Nanobody mutants against a DUF3850 domain-containing protein

A methionine on a helix of the target, a DUF3850 domain-containing protein, sits at the centre of this site, with side chains from the nanobody's framework, CDR1 and CDR3 gathered around it. Nothing here has been assayed: the structures and all effects on binding are a model's predictions.

Target sequence: MCTVHELKIGPMFFSEVLSGNKKAEFRINDREFKCGDFLMLREWEGEYTGNQFIVRITHILEVSNLVSDCSNWVMLSIEPINDQSASVKG

Starting nanobody: EVQLVESGGGLVQPGRSLTLSCAASGFTVGGYLMGWYRQAPGKQRELVAAIRLGSANYADSVKGRFTISRDNAKNSIYLQMNSLRPEDTALYYCAAEEEPFPETYWGQGTQVTVSS

Folding the sequences together gives this model.
Amino acid sequence: MCTVHELKIGPMFFSEVLSGNKKAEFRINDREFKCGDFLMLREWEGEYTGNQFIVRITHILEVSNLVSDCSNWVMLSIEPINDQSASVKG
Amino acid sequence: EVQLVESGGGLVQPGRSLTLSCAASGFTVGGYLMGWYRQAPGKQRELVAAIRLGSANYADSVKGRFTISRDNAKNSIYLQMNSLRPEDTALYYCAAEEEPFPETYWGQGTQVTVSS
């Protein structure tokens, strides 16, 4: 059973995900991210703008083993869901 | 005390070029997604160009005409605008965004007017 994780994302990084330039998310693992789970990236600029984009987690790198100041951080490799490009109006 | 200070706006004729500059303080531009937005009267603010280590992204309406660049030594970004058109007339904002938190910093804006 795959989980959908709702995350805030700023408008600039949101555009980078939509364009395909941003292929990873660097996040505190404050929930149980797992490969195959989804991220619902909700655009936030002081409030939700109404735009969102769903990506699938394809890989997780635990960053805490690489950088001492990044306890409990993960790098989530992501890919868009192909059909979704028609469902996001931005 | 994050500050973004734009400069280089002005009145120019169609077909001409203009270079905008944005000097950042309070953070290092190399660690941030930096970019330019513009807003014309009565329109929504739109992304023009963004730059991060390894890539730049452009709005379709400006591809091939505008170039964003970064100078880490001067802690600044630039927007080279070529082949300007009247529809490029807008208030241009420098912006910076920090991963992973959705905090966006904005400059005061610099006006670009393309008119005969």
């Amino acid at each position: 059973m795959c989980t959908v994780h709702e995350l805030k994302i700023g408008p600039m990084f949101f555009s980078e995900v939509l364009s395909g330039n941003k292929k990873a998310e660097f996040r505190i693992n404050d929930r149980e991210f797992k490969c195959g789970d989804f991220l619902m990236l909700r655009e936030w600029e002081g409030e939700y703008t109404g735009n969102q984009f769903i990506v699938r987690i394809t890989h997780i790198l635990e960053v805490s083993n690489l950088v001492s100041d990044c306890s409990n951080w993960v790098m989530l490799s992501i890919e868009p869901i192909n059909d979704q490009s028609a469902s996001v109006k931005g | 005390e994050v500050q973004l200070v734009e400069s280089g706006g002005g009145l120019v004729q169609p077909g001409r070029s203009l270079t905008l500059s944005c000097a950042a303080s309070g953070f290092t531009v190399g660690g941030y997604l930096m970019g330019w937005y513009r807003q014309a009267p009565g329109k929504q603010r739109e992304l023009v160009a963004a730059i991060r280590l390894g890539s730049a992204n452009y709005a379709d309406s400006v591809k091939g005409r505008f170039t964003i660049s970064r100078d880490n030594a001067k802690n600044s970004i630039y927007l080279q605008m070529n082949s300007l058109r009247p529809e490029d007339t807008a208030l241009y904002y420098c912006a910076a965004e920090e991963e992973p938190f959705p905090e966006t910093y904005w400059g005061q804006g610099t006006q670009v007017t393309v008119s005969s």

Residues are numbered sequentially along each chain, not by an antibody scheme. The target methionine is Met12, and binder Leu33, Tyr37, Ala95 and Glu97 all touch it. Its neighbour Phe13 meets binder Leu33, Arg52, Glu97 and Glu99. Salt bridges join binder Arg45 to target Glu45, and binder Glu99 to target Lys22.

Every mutation is in the binder. Each mutant is made from, and compared with, the parent sequence, meaning the best design up to that point.

1. As a result of changing glutamate 97 to tryptophan, predicted affinity decreases sharply. In the parent sequence, this CDR3 glutamate lies against target Gly10, Met12 and Phe13 and hydrogen-bonds to the backbone of the latter two. The mutant has no reliable modelled placement. A carboxylate suits the exposed backbone amides at the start of a helix, and a bulky indole probably cannot take over that role.

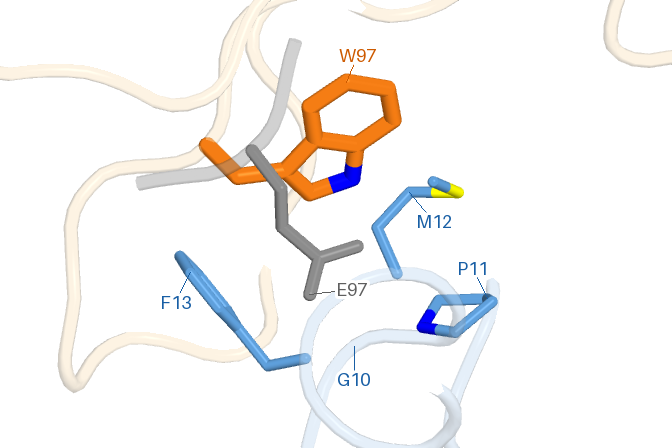
Glutamate 97 to tryptophan, with the old side chain in gray, the new one in orange and target Gly10, Pro11, Met12 and Phe13 in blue. The close-ups each come from a single predicted structure, whose polar contacts are dashed; the text goes by what most predictions agree on, which may be fewer bonds.

2. The alanine 95 to methionine change seems to hurt predicted binding badly. Ala95, at the base of CDR3, rests its methyl group on target Met12, whereas the mutant's position on the target is uncertain. Methionine keeps the nonpolar character, so the likely problem is too little room for a longer side chain.

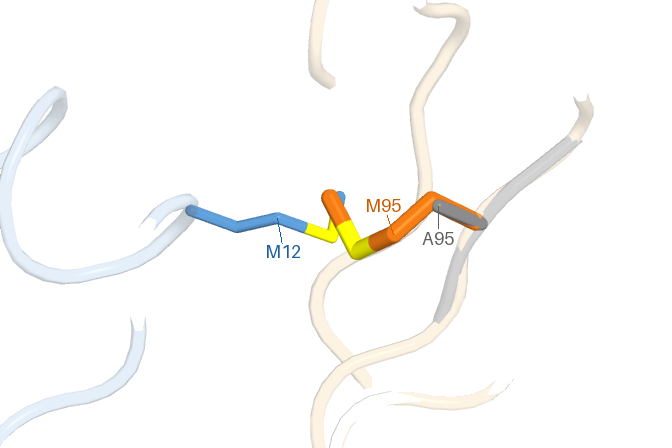
Alanine 95 to methionine beside target Met12, with the mutant laid onto the parent's pose.

3. Leucine 33 to histidine with glutamate 97 to tryptophan: predicted binding deteriorates greatly versus the parent sequence. Leu33 in CDR1 normally covers target Met12, Phe13 and Glu16, but no convincing complex emerges for this mutant. The tryptophan is very damaging alone, so the effect of the more polar histidine cannot be read separately.

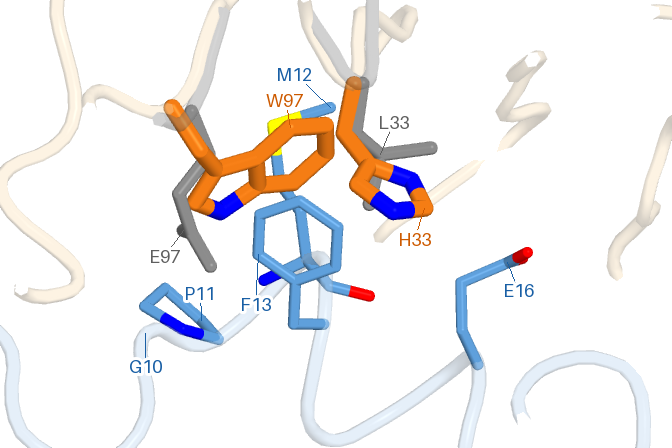
Leucine 33 to histidine and glutamate 97 to tryptophan, laid onto the parent's pose near target Gly10, Pro11, Met12, Phe13 and Glu16.

4. Relative to the parent sequence, proline 102 to valine is predicted to bind better. Pro102 in CDR3 touches target Lys8, Ile9 and Trp44, while the valine makes no lasting contact. Instead, binder Phe101 gains packing on target Ile9 and Gly10, and binder Glu99 on target Phe26. Removing the rigid proline ring may let the loop settle differently. Val102 is carried forward.

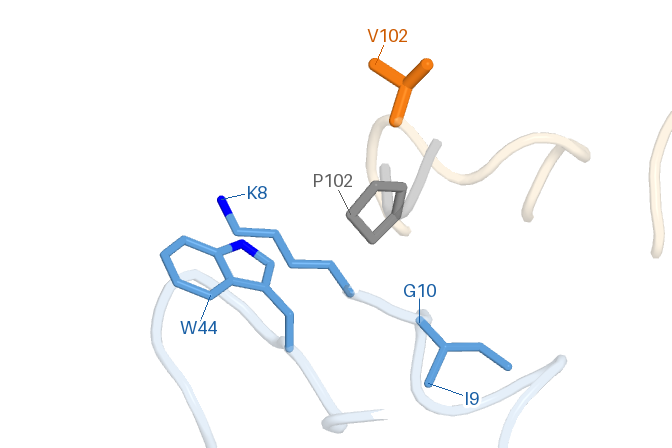
Proline 102 to valine, with target Lys8, Ile9, Gly10 and Trp44.

5. Glutamate 97 to glutamine renders the nanobody less potent at binding the target, by prediction. The parent's hydrogen bonds to the backbone of target Met12 and Phe13 cannot be confirmed in the mutant, whose pose is doubtful. Glutamine is nearly the same size but neutral, which suggests that the negative charge itself matters at the start of this helix.

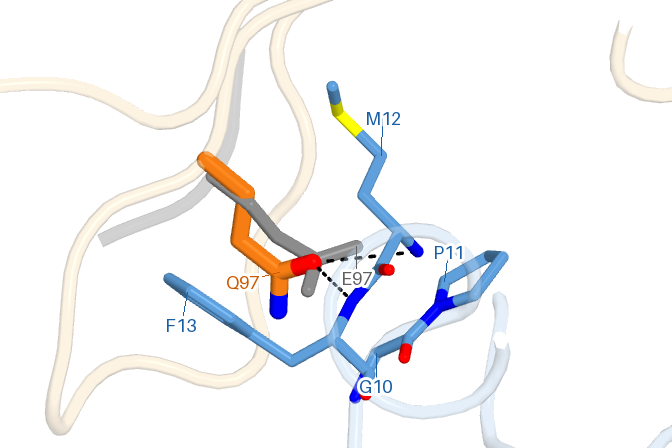
Glutamate 97 to glutamine, with target Gly10, Pro11, Met12 and Phe13.

6. The bottom line on leucine 33 to glutamate with proline 100 to phenylalanine is much poorer predicted binding. In the parent sequence, Leu33 meets target Met12, Phe13 and Glu16, and Pro100 in CDR3 meets target Phe26 and Trp73. The mutant cannot be placed with confidence. An acid near target Glu16 may be repelled, and the phenylalanine may reshape the loop, but neither mutation is tested alone.

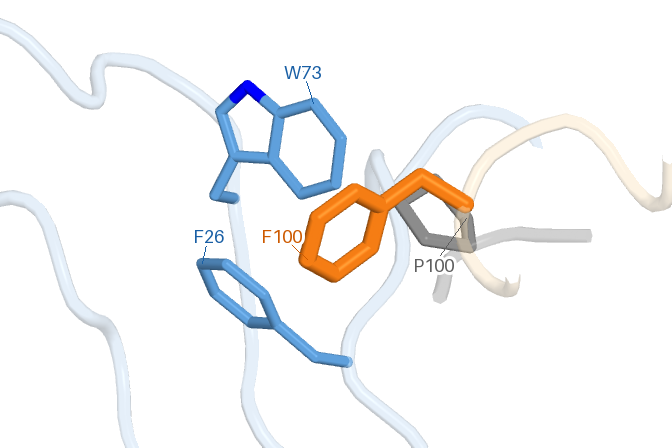
Proline 100 to phenylalanine, with target Phe26 and Trp73.

7. As a result of changing alanine 95 to leucine, computed affinity falls steeply. The alanine's contact with target Met12 gives way to an ill-defined complex. Leucine and methionine are both larger hydrophobic residues and both fare badly here, which supports the idea of a tight space.

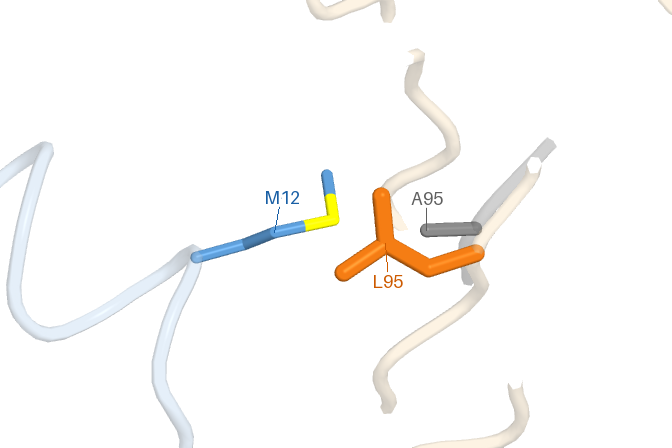
Alanine 95 to leucine, next to target Met12.

8. Changing glutamate 97 to tyrosine and glutamate 98 to leucine seems to do great harm to modelled binding. Glu97 bonds to the backbone of the target helix, whereas its CDR3 neighbour Glu98 only grazes target Phe13. The mutant yields no dependable pose. Those contacts make the loss of Glu97 the likelier cause, though this pair cannot establish it.

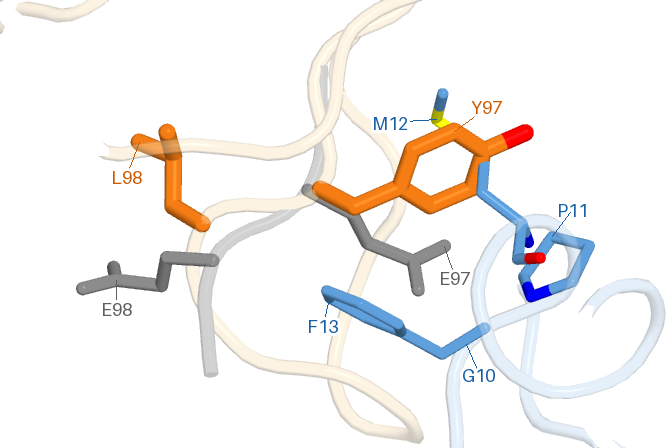
Glutamate 97 to tyrosine and glutamate 98 to leucine, laid onto the parent's pose by target Gly10, Pro11, Met12 and Phe13.

9. Phenylalanine 101 to leucine: predicted binding deteriorates versus the parent sequence. The CDR3 phenyl ring lies on target Ile9, Gly10 and Trp44, and the leucine holds none of these steadily. Binder Val102 picks up target Lys8 and Ile9, while binder Thr104 loses target Met12. The rearrangement apparently does not make up for the missing aromatic surface.

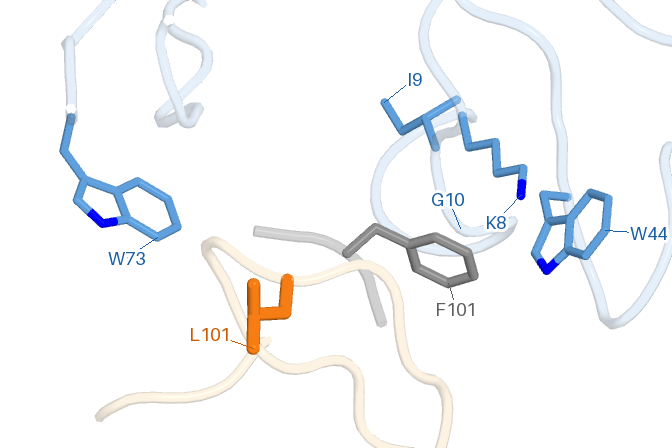
Phenylalanine 101 to leucine, with target Lys8, Ile9, Gly10, Trp44 and Trp73.

10. Relative to the parent sequence, glutamate 99 to isoleucine is expected to bind far worse. Glu99 in CDR3 forms a salt bridge with target Lys22, hydrogen-bonds to the backbone of target Phe26 and packs against that residue and Phe13. The mutant's binding mode is unresolved. Isoleucine removes a like charge near target Glu25, but losing the polar contacts probably costs much more than that saves.

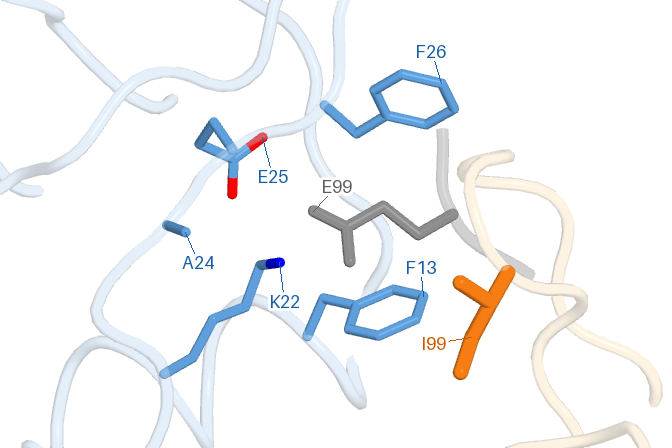
Glutamate 99 to isoleucine, with target Phe13, Lys22, Ala24, Glu25 and Phe26.

11. Asparagine 57 to arginine renders the nanobody a more potent binder in the model. Asn57 in CDR2 only hydrogen-bonds to target Glu16. The arginine forms a salt bridge with that glutamate, hydrogen-bonds to target Ser15 and Ser19, and lies along target Ser19 and Asn21. Binder Arg52 also no longer sits close to the like charge of target Lys22. Length and positive charge appear to suit this polar stretch of helix, and Arg57 joins the parent sequence.

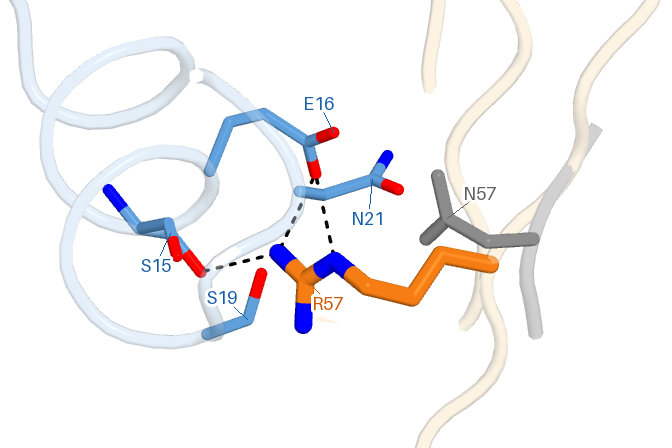
Asparagine 57 to arginine, with target Ser15, Glu16, Ser19 and Asn21.

12. The bottom line on glutamate 99 to methionine is far poorer computed binding. No trustworthy pose is found. Methionine is unbranched and flexible like glutamate, but it cannot pair with target Lys22 and is a poor hydrogen-bond partner for the target Phe26 backbone. A similar shape is apparently not enough.

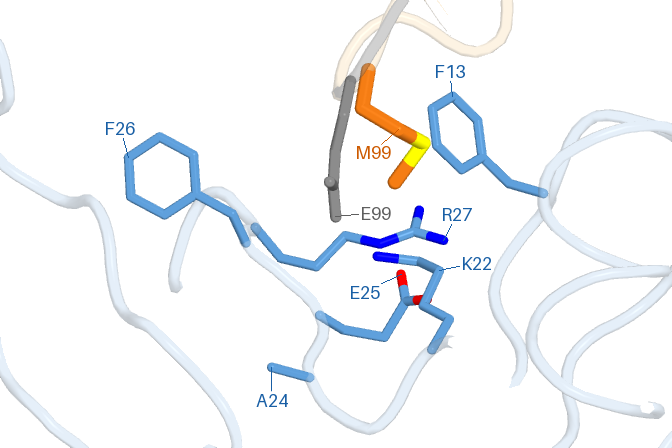
Glutamate 99 to methionine, with target Phe13, Lys22, Ala24, Glu25, Phe26 and Arg27.

13. As a result of changing glutamate 99 to tryptophan, predicted affinity drops a long way. The indole does find a place, against target Phe13, Lys22, Glu25, Phe26 and Met75, but the salt bridge and backbone hydrogen bond are gone. Together with the isoleucine and methionine mutants, this suggests that nonpolar packing cannot replace the carboxylate's interactions.

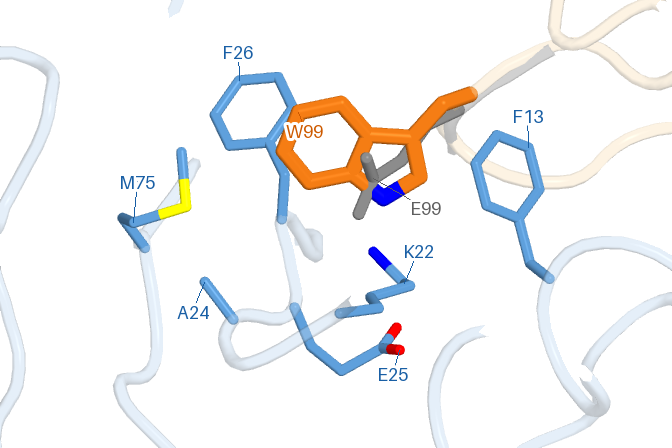
Glutamate 99 to tryptophan, with target Phe13, Lys22, Ala24, Glu25, Phe26 and Met75.

14. The glutamate 97 to tyrosine change seems to hurt severely in the prediction. The parent's hold on target Gly10, Met12 and Phe13 is replaced by an uncertain docking. Tyrosine is therefore damaging even with binder Glu98 intact. Both aromatic replacements cost more than glutamine does, perhaps because they add crowding to the loss of charge.

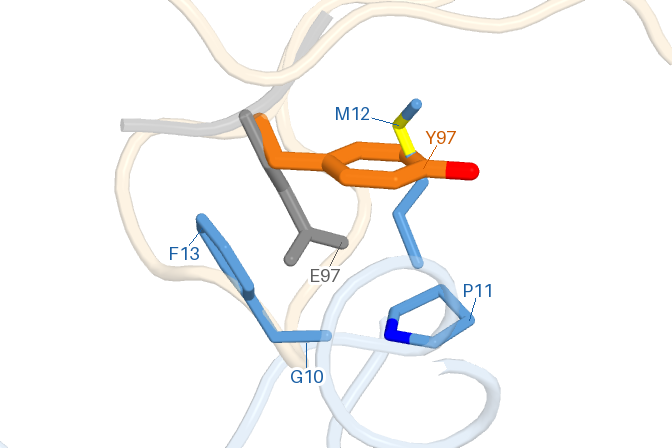
Glutamate 97 to tyrosine, laid onto the parent's pose beside target Gly10, Pro11, Met12 and Phe13.

15. Glycine 35 to histidine: modelled binding deteriorates drastically versus the parent sequence. Gly35, at the end of CDR1, just brushes target Met12, and the mutant settles into no clear position. A histidine ring probably fills space that the target methionine needs, so a residue with little contact may still matter by leaving room.

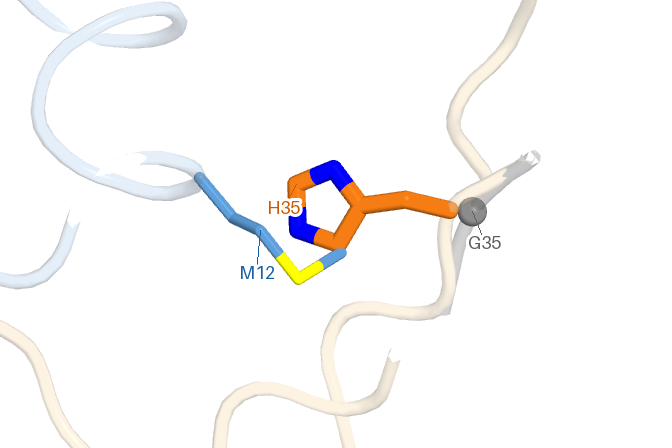
Glycine 35 to histidine near target Met12, with the mutant laid onto the parent's pose.

16. Relative to the parent sequence, tyrosine 32 to tryptophan with valine 102 to proline is predicted to bind better. Val102 only skims target Trp44, while the restored proline sits against target Lys8, Ile9 and Trp44. Binder Trp106 loses a hydrogen bond to target Glu45, and neither residue at CDR1 position 32 makes steady contact. Since the opposite swap at position 102 is also favored in mutant 4, the contacts do not fully explain the gain, and neither mutation can take sole credit. Both are carried forward.

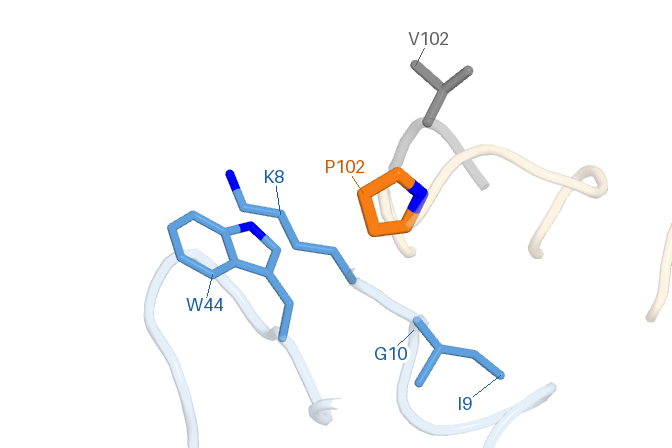
Valine 102 to proline, with the old binder laid onto the new pose near target Lys8, Ile9, Gly10 and Trp44.

17. Leucine 33 to valine is expected to render the nanobody less potent at binding the target. Valine keeps target Met12 and Phe13 but no longer reaches Glu16. Binder Arg52 gains a salt bridge with target Glu16, a hydrogen bond to the target Asn21 backbone and packing on target Lys22. These additions apparently do not compensate for the shorter side chain's reduced cover of the helix.

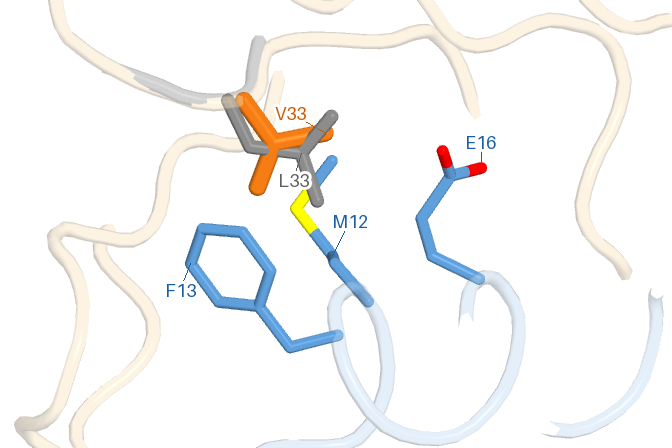
Leucine 33 to valine, with target Met12, Phe13 and Glu16.

18. The bottom line on leucine 33 to proline with arginine 52 to tyrosine is much weaker predicted binding. Leu33 and the CDR2 residue Arg52 both lean on target Phe13 in the parent sequence, and the mutant gives no credible arrangement to compare. Proline may distort the backbone as well as shorten the reach, but its share cannot be separated from the tyrosine's.

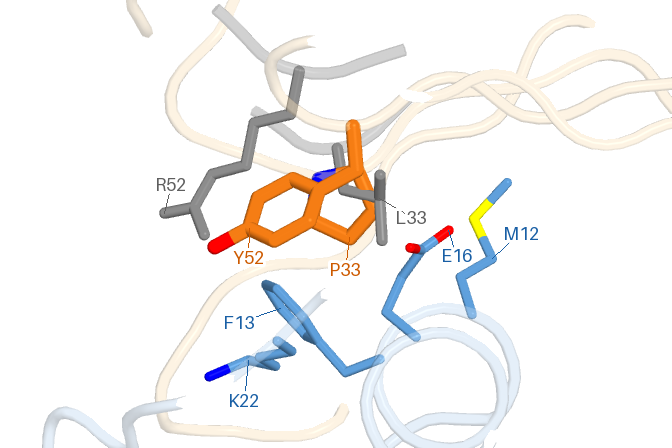
Leucine 33 to proline and arginine 52 to tyrosine, with target Met12, Phe13, Glu16 and Lys22.

19. As a result of changing arginine 57 to asparagine and threonine 104 to tyrosine, computed affinity decreases greatly. In the parent sequence, Arg57 engages target Ser15, Glu16, Ser19 and Asn21, and Thr104 in CDR3 touches target Met12. The mutant's placement is unreliable. Undoing the gain of mutant 11 probably contributes, and tyrosine may crowd the target methionine, though it is not tested alone.

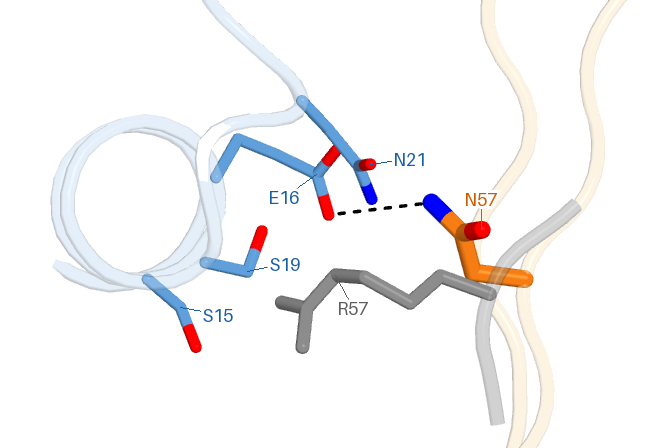
Arginine 57 to asparagine, with target Ser15, Glu16, Ser19 and Asn21.

The best design overall is mutant 16. It differs from the start by tyrosine 32 to tryptophan and asparagine 57 to arginine, with position 102 back at proline. It is predicted to bind far better than the start, and confidence in its modelled interface is moderate.

Final nanobody: EVQLVESGGGLVQPGRSLTLSCAASGFTVGGWLMGWYRQAPGKQRELVAAIRLGSARYADSVKGRFTISRDNAKNSIYLQMNSLRPEDTALYYCAAEEEPFPETYWGQGTQVTVSS

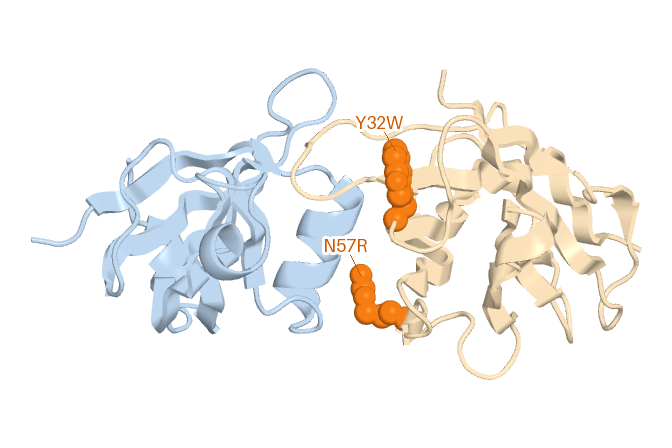
The whole final complex, with the target in pale blue, the binder in pale orange and the side chains that differ from the start as orange spheres.

Against this target, the predictions favor a close fit around Met12 and Phe13. Binder Leu33 spans both, Tyr37, Ala95 and Thr104 flank the methionine, and Arg52 rests on the phenylalanine. They also favor charged side chains with specific partners: binder Glu97 at the backbone of the target helix, binder Glu99 between target Lys22 and the Phe26 backbone, and binder Arg57 along target Glu16 and the nearby serines. The salt bridge from binder Arg45 to target Glu45 is present but untested.

The preference at binder positions 101 and 102 appears to depend on context. Phenylalanine does better than leucine at 101 when valine follows it, while in the final design Pro102 covers target Lys8, Ile9 and Trp44. The predictions argue against enlarging binder Gly35 or Ala95, shortening Leu33, or trading Glu97 or Glu99 for a neutral side chain, even one that offers more packing.